# Designing a minibinder against a manganese transport regulator

The target is the manganese transport regulator from Methanothermobacter.

Target sequence: MELTRSMENYLETLYRLSSHGIVKTSDLSSRMNVRPSSVTQMLKRLHEMGLVIYHPYLGAELTDEGREIAEMVLRRHMILECFFHNVLGMDLDSSYEEASRMKHELFRETELALMRYLRNPARCPHGIPIP

Starting binder sequence: MRELLRFLRFFSRRERRALLRAARHASPPARAFLDFMLEDFDRYRSRRALRMLRRLARIFVRAVGRQNGITFTLSR

Computed backbone of the complex, before any changes:
Amino acid sequence: MELTRSMENYLETLYRLSSHGIVKTSDLSSRMNVRPSSVTQMLKRLHEMGLVIYHPYLGAELTDEGREIAEMVLRRHMILECFFHNVLGMDLDSSYEEASRMKHELFRETELALMRYLRNPARCPHGIPIP
Amino acid sequence: MRELLRFLRFFSRRERRALLRAARHASPPARAFLDFMLEDFDRYRSRRALRMLRRLARIFVRAVGRQNGITFTLSR
Repeated sequence: MELTRSMENYLETLYRLSSHGIVKTSDLSSRMNVRPSSVTQMLKRLHEMGLVIYHPYLGAELTDEGREIAEMVLRRHMILECFFHNVLGMDLDSSYEEASRMKHELFRETELALMRYLRNPARCPHGIPIP
Repeated sequence: MRELLRFLRFFSRRERRALLRAARHASPPARAFLDFMLEDFDRYRSRRALRMLRRLARIFVRAVGRQNGITFTLSR
């Protein structure tokens, strides 16, 4: 199954916002700065792919498969943040933004090598646990 | 450094100049990142791998420049 960068961003955002279940369409729209109609279209597509459970007029929640993908994308984002901030000395905002742009293209082998180089960090530079 | 010279042919002239200047100012952790980047390049010879390596090289140049108060331009 091949996912677009947009799909991966939606799954990651759902994971970040899902403290207790359904993430509202309005929260996704606001967080991602996209129109509610675009959010609804994407959620329906992710539902068709088995990655979210879409609840009309409410929002969505991750399936187990969707959660696994979201965790992978978030892990790559955070590992890159650690590298850019802790090793290269980039500020937190720049590290986050560069990591956000690069996470979708990071090879699994490269992710593992970075993890070894960093000595398996438990938390991102913002103190949030890495999944 | 010898590994860097070996793959510089895949970069534009401006990218090569900026990267070589940055490498001369790089701290030991930043040089270790460069070595890591070169090892992954030998493993991946696809357009996707090359695009990722160019992205990492740009980030490397910017980070080293900031650490030394220099802007290594990659511009036109």

Every statement about binding is a prediction from a modelled interface: structures and outcomes are computed, not measured.

## Binder helices 3 and 4 and the loop between them

Step 1 gives the starting binder, our first baseline, valine in place of Tyr44 in helix 3 and valine in place of Ile59 in helix 4. Predicted affinity is about the same. Both side chains shrink, but neither design settles into a reliable position on the target, so there are no contacts to compare. The changes are not kept.

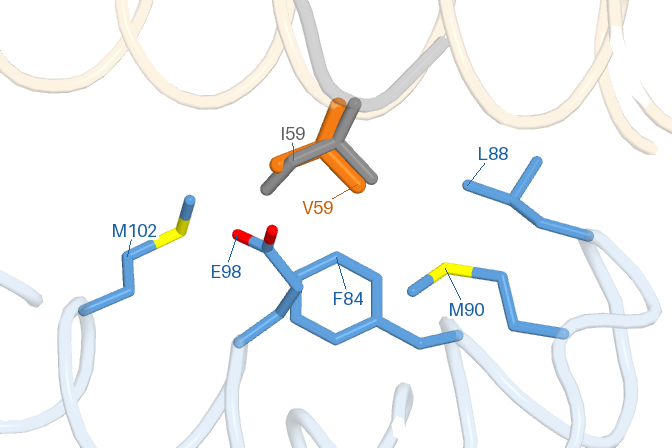
Valine in place of binder Ile59, with target Phe84, Met90 and Glu98; the old side chain is gray, the new one orange and the target's residues blue. Only one of the repeated predictions is pictured each time, with dashes for its possible hydrogen bonds; the description keeps to bonds found in a majority of the models.

Step 2 puts serine in place of Met52 in helix 4, and the change is predicted to be tolerated, with no real gain. A long, nonpolar side chain gives way to a short, polar one, which forms a hydrogen bond to the backbone of target Glu105. A new hydrogen bond need not make a better design, and the baseline retains methionine.

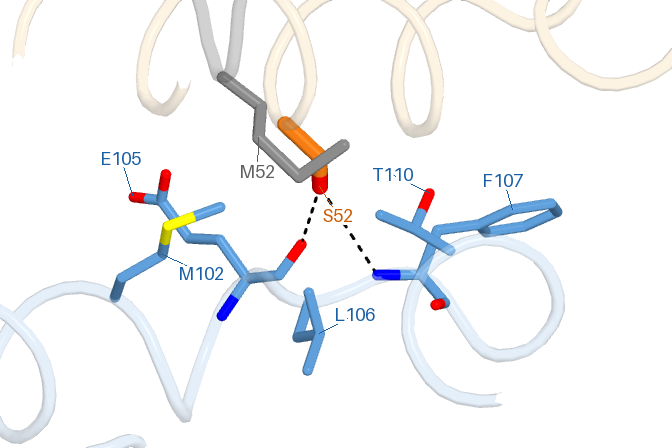
Serine in place of binder Met52, with target Met102, Glu105 and Phe107.

In step 3, serine in place of Asp40 in helix 3 leaves the modelled interaction essentially unchanged. The binder loses a negative charge, but its placement is uncertain both before and after, so we learn little about this position. Asp40 stays.

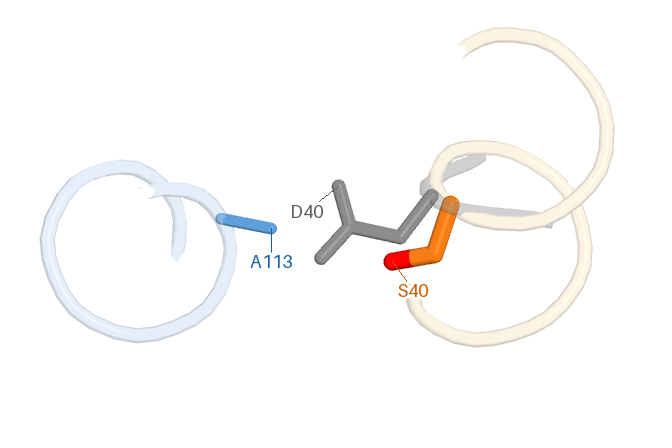
Serine in place of binder Asp40, with target Ala113 and the old binder superimposed on the new pose.

Step 4 tries lysine in place of Arg62 in helix 4. This variant is predicted to bind about as well as the baseline. Lysine preserves the positive charge and makes no consistent contact with the target. The change is set aside.

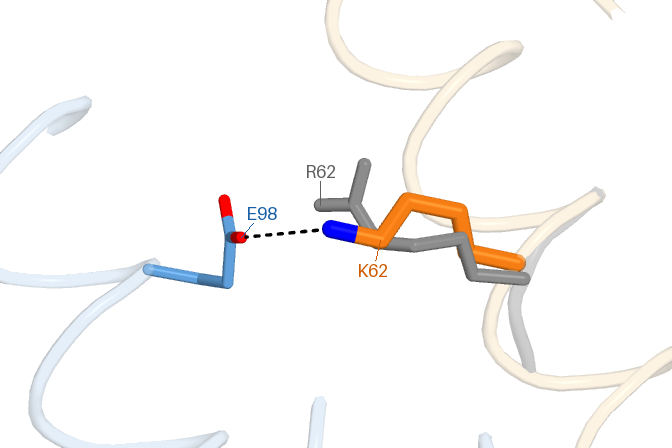
Lysine in place of binder Arg62, with target Glu98.

Step 5 combines isoleucine in place of Arg48, in the loop, with tryptophan in place of Ala63, in helix 4. Predicted affinity is lower. Both changes add hydrophobic surface, which generally helps only where it fits against a partner. Neither design has a dependable placement, so contacts cannot explain the decline or assign it to one change. Both are dropped.

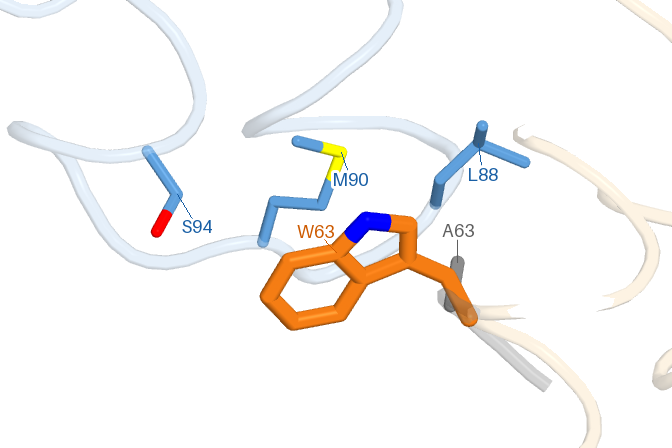
Tryptophan in place of binder Ala63, with target Leu88, Met90 and Ser94.

Step 6 combines glutamine in place of Ala30, in helix 3, with serine in place of Ala49, in the loop. Predicted affinity is far higher. Where the starting design has no well-defined position, this one docks. Binder Gln30 rests against target Leu88 and hydrogen-bonds to its backbone, while binder Ser49 lies against target Phe107.

Glutamine has the length to reach a neighbouring chain and an amide suited to pairing with its backbone. Serine adds polarity with little bulk, which may suit a loop close to an aromatic ring. Because the changes arrive together, neither can claim the gain alone. Both are carried into the new baseline.

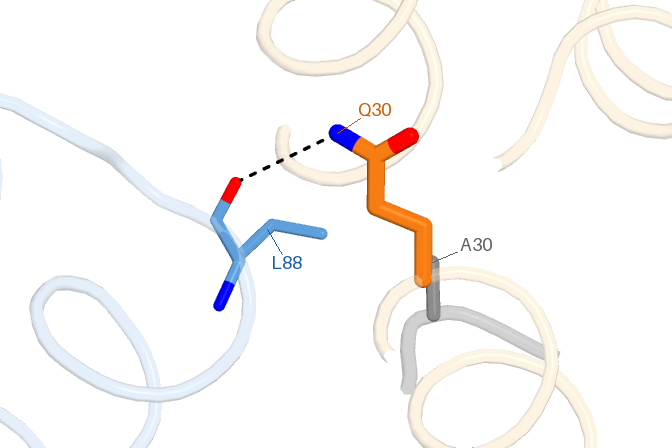
Glutamine in place of binder Ala30, with target Leu88.

## The hydrophobic face and its charged border

Step 7 introduces tryptophan in place of Phe36 in helix 3 and alanine in place of Ile59 in helix 4. The pair is predicted to be severely damaging. In the baseline, binder Phe36 sits against target Phe83, Ala113 and Leu114, and binder Ile59 against target Phe84, Met90 and Glu98. Each helix thus covers a largely nonpolar patch. With one side chain enlarged and the other cut back, the binder no longer docks reliably. Crowding, a cavity or both could be responsible, and neither change is kept.

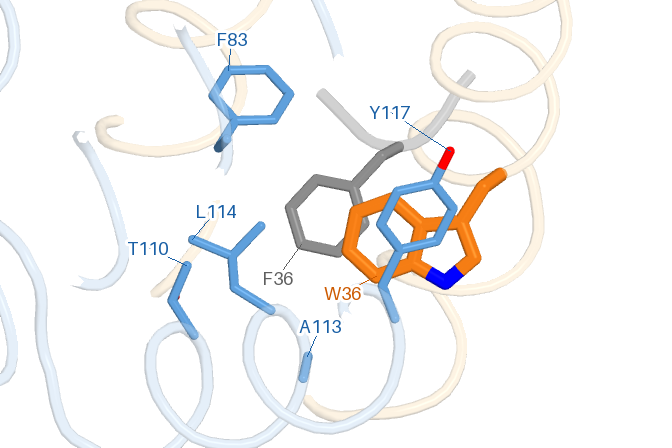
Tryptophan in place of binder Phe36, with target Phe83, Ala113, Leu114 and Tyr117.

With glutamine in place of Arg55 in helix 4, step 8 makes the modelled interaction much weaker. Binder Arg55 forms a salt bridge with target Glu98 and lies along target Met102, although it is also near the positive charge of target Arg101. The shorter, neutral glutamine only grazes target Met102 and Glu105.

Packing is lost elsewhere too: binder Phe33, Tyr44 and Arg48 part from target Phe84, Phe107 and Glu105, respectively. Any relief from charge repulsion seems to be outweighed by these losses, and Arg55 remains.

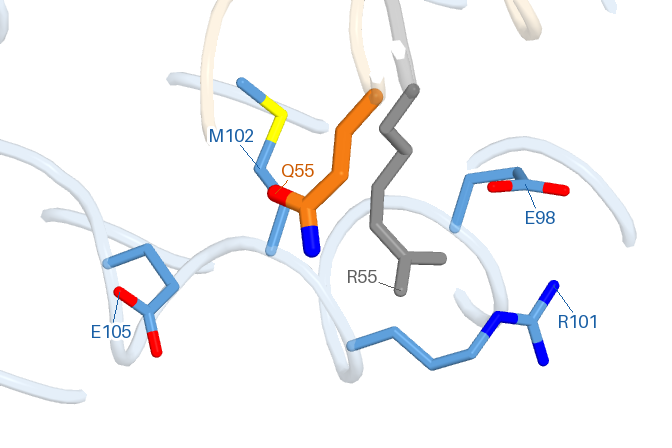
Glutamine in place of binder Arg55, with target Glu98, Arg101, Met102 and Glu105.

Step 9 puts tyrosine in place of Ile59, and the design is predicted to bind far worse. Isoleucine's fit against target Phe84, Met90 and Glu98 gives way to a complex with no trustworthy arrangement. A plausible reading is that this patch accommodates a branched aliphatic side chain more easily than a long ring with a polar tip. The valine in step 1 says little here, since that design never docks reliably. Ile59 stays.

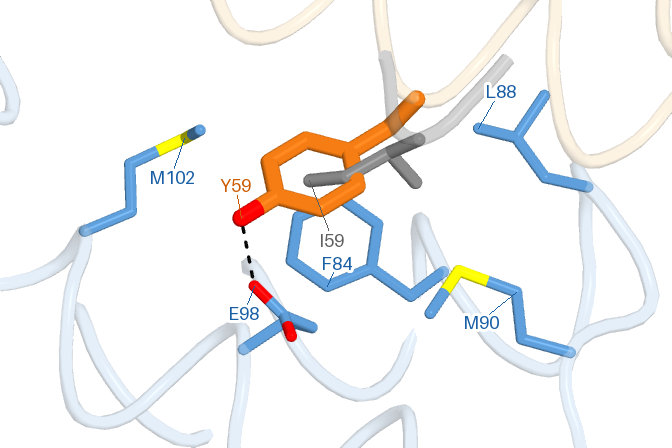
Tyrosine in place of binder Ile59, with target Phe84, Leu88, Met90 and Glu98.

Step 10 tests lysine in place of Arg55. Predicted affinity is much lower. The positive charge survives, but its partner changes: lysine leans on target Glu105 and forms a salt bridge there, whereas arginine engages target Glu98 and Met102. Binder Tyr44 also loses its contact with target Phe107, as it does in step 8. Together, the two substitutions suggest that charge alone is insufficient and that arginine's reach and broad guanidinium group matter. The baseline is unchanged.

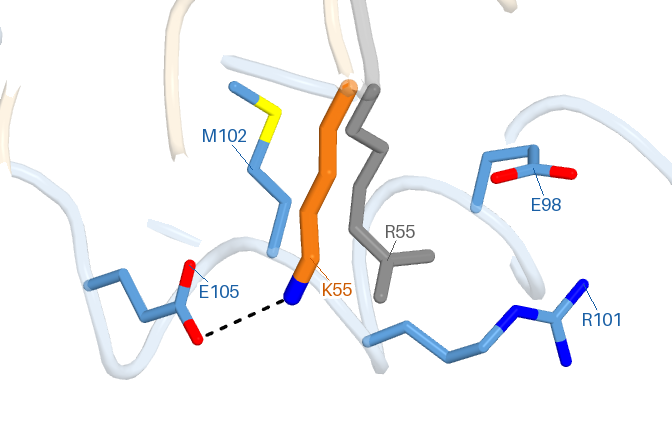
Lysine in place of binder Arg55, with target Glu98, Met102 and Glu105.

## The loop and the middle of helix 3

Step 11 sets isoleucine in place of Ser49 in the loop, which is predicted to be highly damaging. Serine lies against target Phe107, and a hydrophobic residue might seem a natural partner for that ring, yet the binder loses its defined position. The bulky, branched side chain may crowd the contact or restrict the loop's shape. Serine is retained.

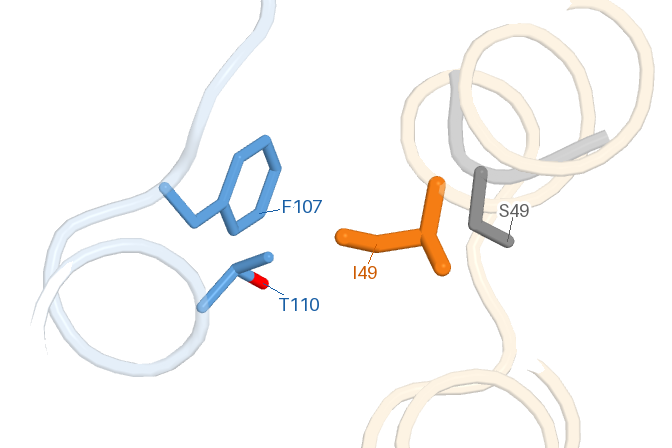
Isoleucine in place of binder Ser49, with target Phe107 and Thr110.

In step 12, the binder has threonine in place of Phe36, and the modelled interaction gets far weaker. No reliable docking remains. Threonine is smaller and more polar than phenylalanine, and probably cannot cover the surface formed by target Phe83, Ala113 and Leu114. It is also less favorable in a helix. The change is discarded.

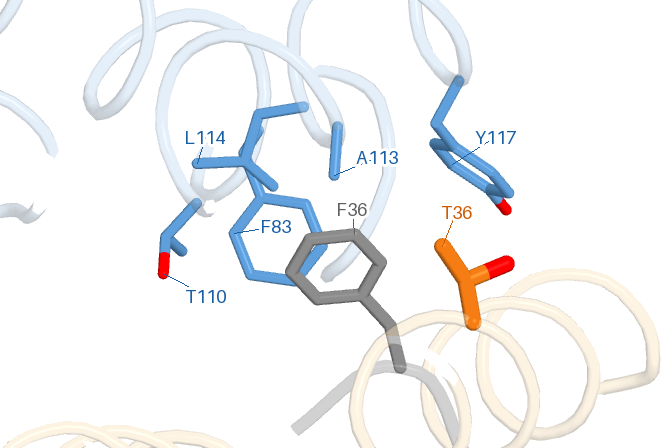
Threonine in place of binder Phe36, with target Phe83, Ala113 and Leu114.

Step 13 takes tryptophan in place of Phe36 on its own. The variant is predicted to bind much worse, so this half of step 7 is enough to cause a large loss. Tryptophan still meets target Ala113 and Leu114 and reaches Tyr117, but gives up target Phe83. Binder Phe33 separates from target Phe84, and binder Asp40 loses both its hydrogen bond and its packing with target Thr110.

Binder Arg55 gains a salt bridge to target Glu105, and binder Gln67 a hydrogen bond to the backbone of target Leu88, while binder Arg43 comes near the like charge of target Arg116. The larger ring appears to shift the interface at a cost that the new bonds do not repay. Phe36 stays.

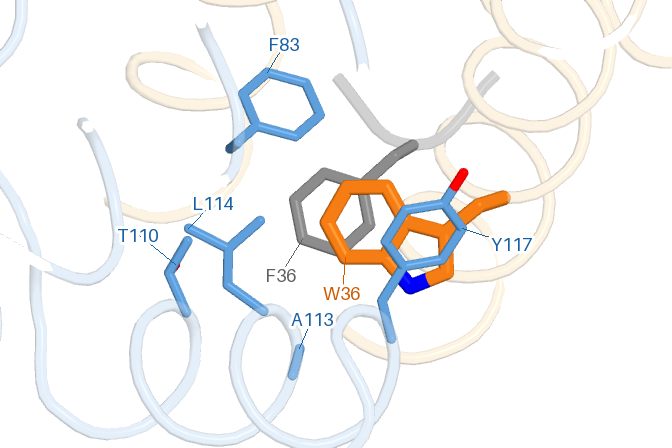
Tryptophan in place of binder Phe36, with target Phe83, Thr110, Ala113, Leu114 and Tyr117.

Step 14 pairs histidine in place of Phe36 with aspartate in place of Tyr44. Predicted affinity is far lower, and the binder's placement becomes uncertain. Histidine offers a smaller, more polar ring to the nonpolar patch. Binder Tyr44 rests on target Phe107 and Glu109, so aspartate removes an aromatic surface and could bring a negative charge beside that glutamate. Either change might account for the loss, and both are rejected.

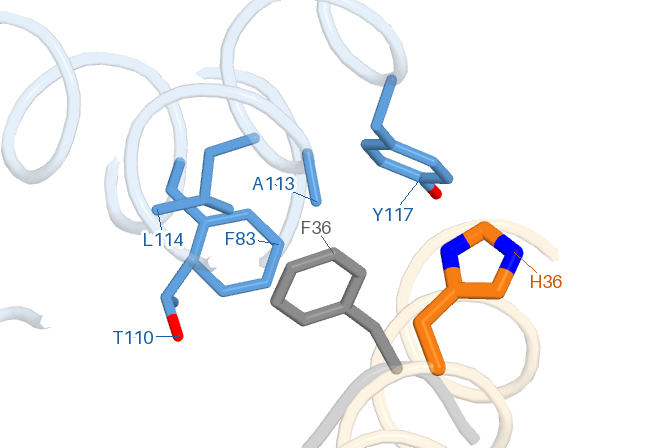
Histidine in place of binder Phe36, with the variant superimposed on the earlier design's pose beside target Phe83, Ala113 and Leu114.

## The first turns of helices 3 and 4

Step 15 puts phenylalanine in place of Gln30. The change is predicted to be very damaging, and the binder no longer holds a clear position. Phenylalanine could in principle lie against target Leu88, but its side chain cannot reproduce glutamine's hydrogen bond to that backbone. The missing bond or the added bulk may explain the result. Gln30 is kept.

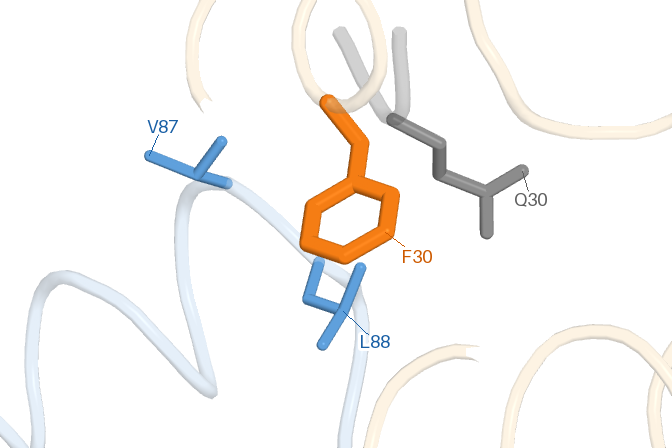
Phenylalanine in place of binder Gln30, with the variant superimposed on the earlier design's pose beside target Val87 and Leu88.

Step 16 brings valine in place of Pro29 in helix 3 and histidine in place of Arg51 in helix 4. The modelled interaction gets much weaker. Valine makes fuller contact with target Val87, which proline only brushes. At binder position 51, a salt bridge to target Glu105 becomes a hydrogen bond. Meanwhile, binder Arg55 gains a salt bridge to that glutamate and contact with target Arg101, and binder Arg48 loses its packing against target Glu105.

Trading arginine for the shorter, mostly neutral histidine may unsettle this charged network, though an effect of removing proline cannot be excluded. Neither change goes forward.

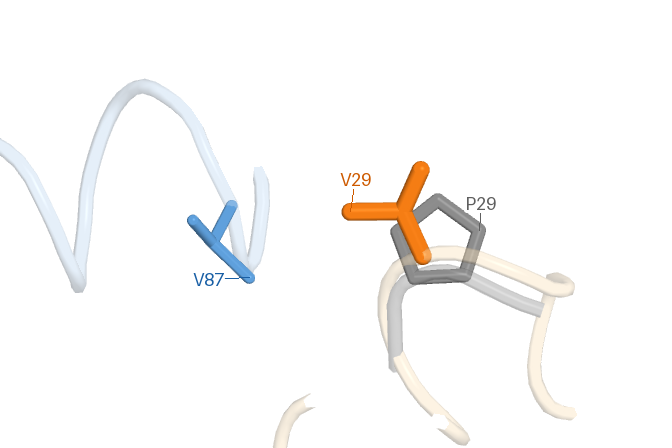
Valine in place of binder Pro29, with target Val87.

Step 17 uses aspartate in place of Phe33 in helix 3 and isoleucine in place of Leu56 in helix 4. This design is predicted to bind far worse. In the baseline, binder Phe33 nestles against target Phe83, Phe84 and Leu88, and binder Leu56 against target Phe84 and Met102. The variant has no dependable placement. Burying a charge among nonpolar residues is usually costly, which makes aspartate the likelier cause, but isoleucine's different branching is not tested separately. The baseline stands.

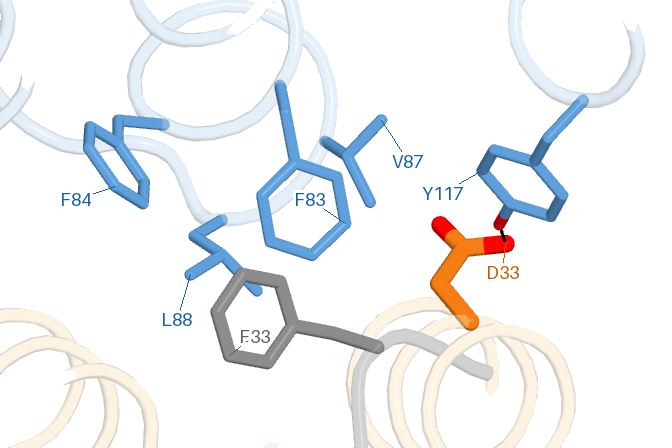
Aspartate in place of binder Phe33, with target Phe83, Phe84 and Leu88.

Step 18 puts glycine in place of Ala32 in helix 3, and predicted affinity is higher. Alanine only skims target Tyr117, whereas the glycine backbone forms a hydrogen bond with it. Glycine usually costs some helix stability, but removing the methyl group may let the tyrosine approach the binder's main chain. The change is carried forward.

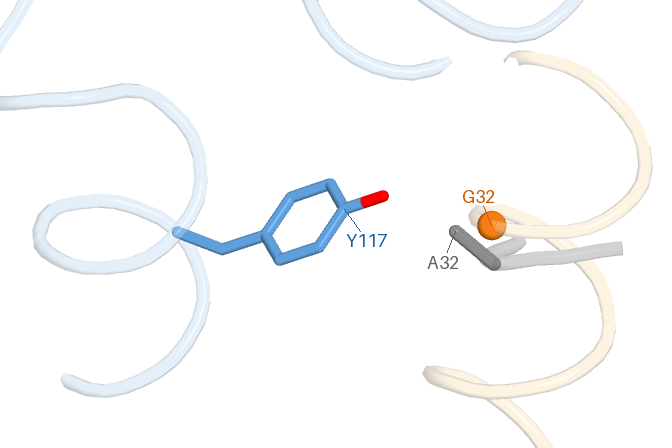
Glycine in place of binder Ala32, with target Tyr117.

## The whole interface

The best design overall has glutamine in place of Ala30, glycine in place of Ala32 and serine in place of Ala49. It is predicted to bind far better than the starting design, and its interface is modelled with confidence.

Final binder sequence: MRELLRFLRFFSRRERRALLRAARHASPPQRGFLDFMLEDFDRYRSRRSLRMLRRLARIFVRAVGRQNGITFTLSR

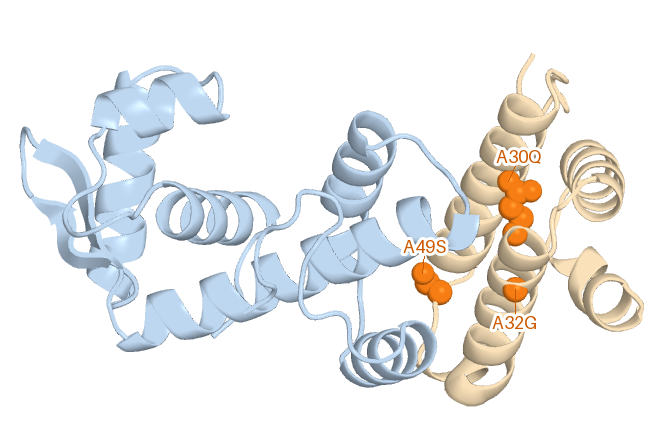
The whole final complex, with the target pale blue, the binder pale orange and the side chains that differ from the start as orange spheres.

The predictions favor a closely fitted hydrophobic core on binder helices 3 and 4. Binder Phe33 covers target Phe83, Phe84 and Leu88, while binder Phe36 covers target Phe83, Ala113, Leu114 and Tyr117. On helix 4, binder Met52, Leu56, Ile59 and Ala63 extend the nonpolar surface across target Met102, Phe84, Met90 and Leu88.

Around this core, the models favor well-placed hydrogen bonds: binder Gln30 to the backbone of target Leu88, the backbone of binder Gly32 to target Tyr117, and binder Asp40 and Arg48 to target Thr110. Binder Arg48 also lies against target Phe107, and binder Tyr44 against target Glu109. Small residues appear to suit binder positions 32 and 49.

The target's acidic border is met by arginines, with binder Arg47, Arg51 and Arg66 pairing with target Glu109, Glu105 and Asp91, respectively. Arginine is also favored over glutamine or lysine at binder position 55. In the final model, however, it hydrogen-bonds to the backbone of target Arg101, so its value may not rest on the earlier salt bridge to target Glu98.

The predictions argue against a larger or a smaller, more polar replacement for binder Phe36, tyrosine at position 59, and bulky hydrophobic residues at positions 30 and 49. Less directly, because the evidence comes from paired changes, they also discourage negative charge at binder positions 33 and 44 and the loss of arginine at position 51.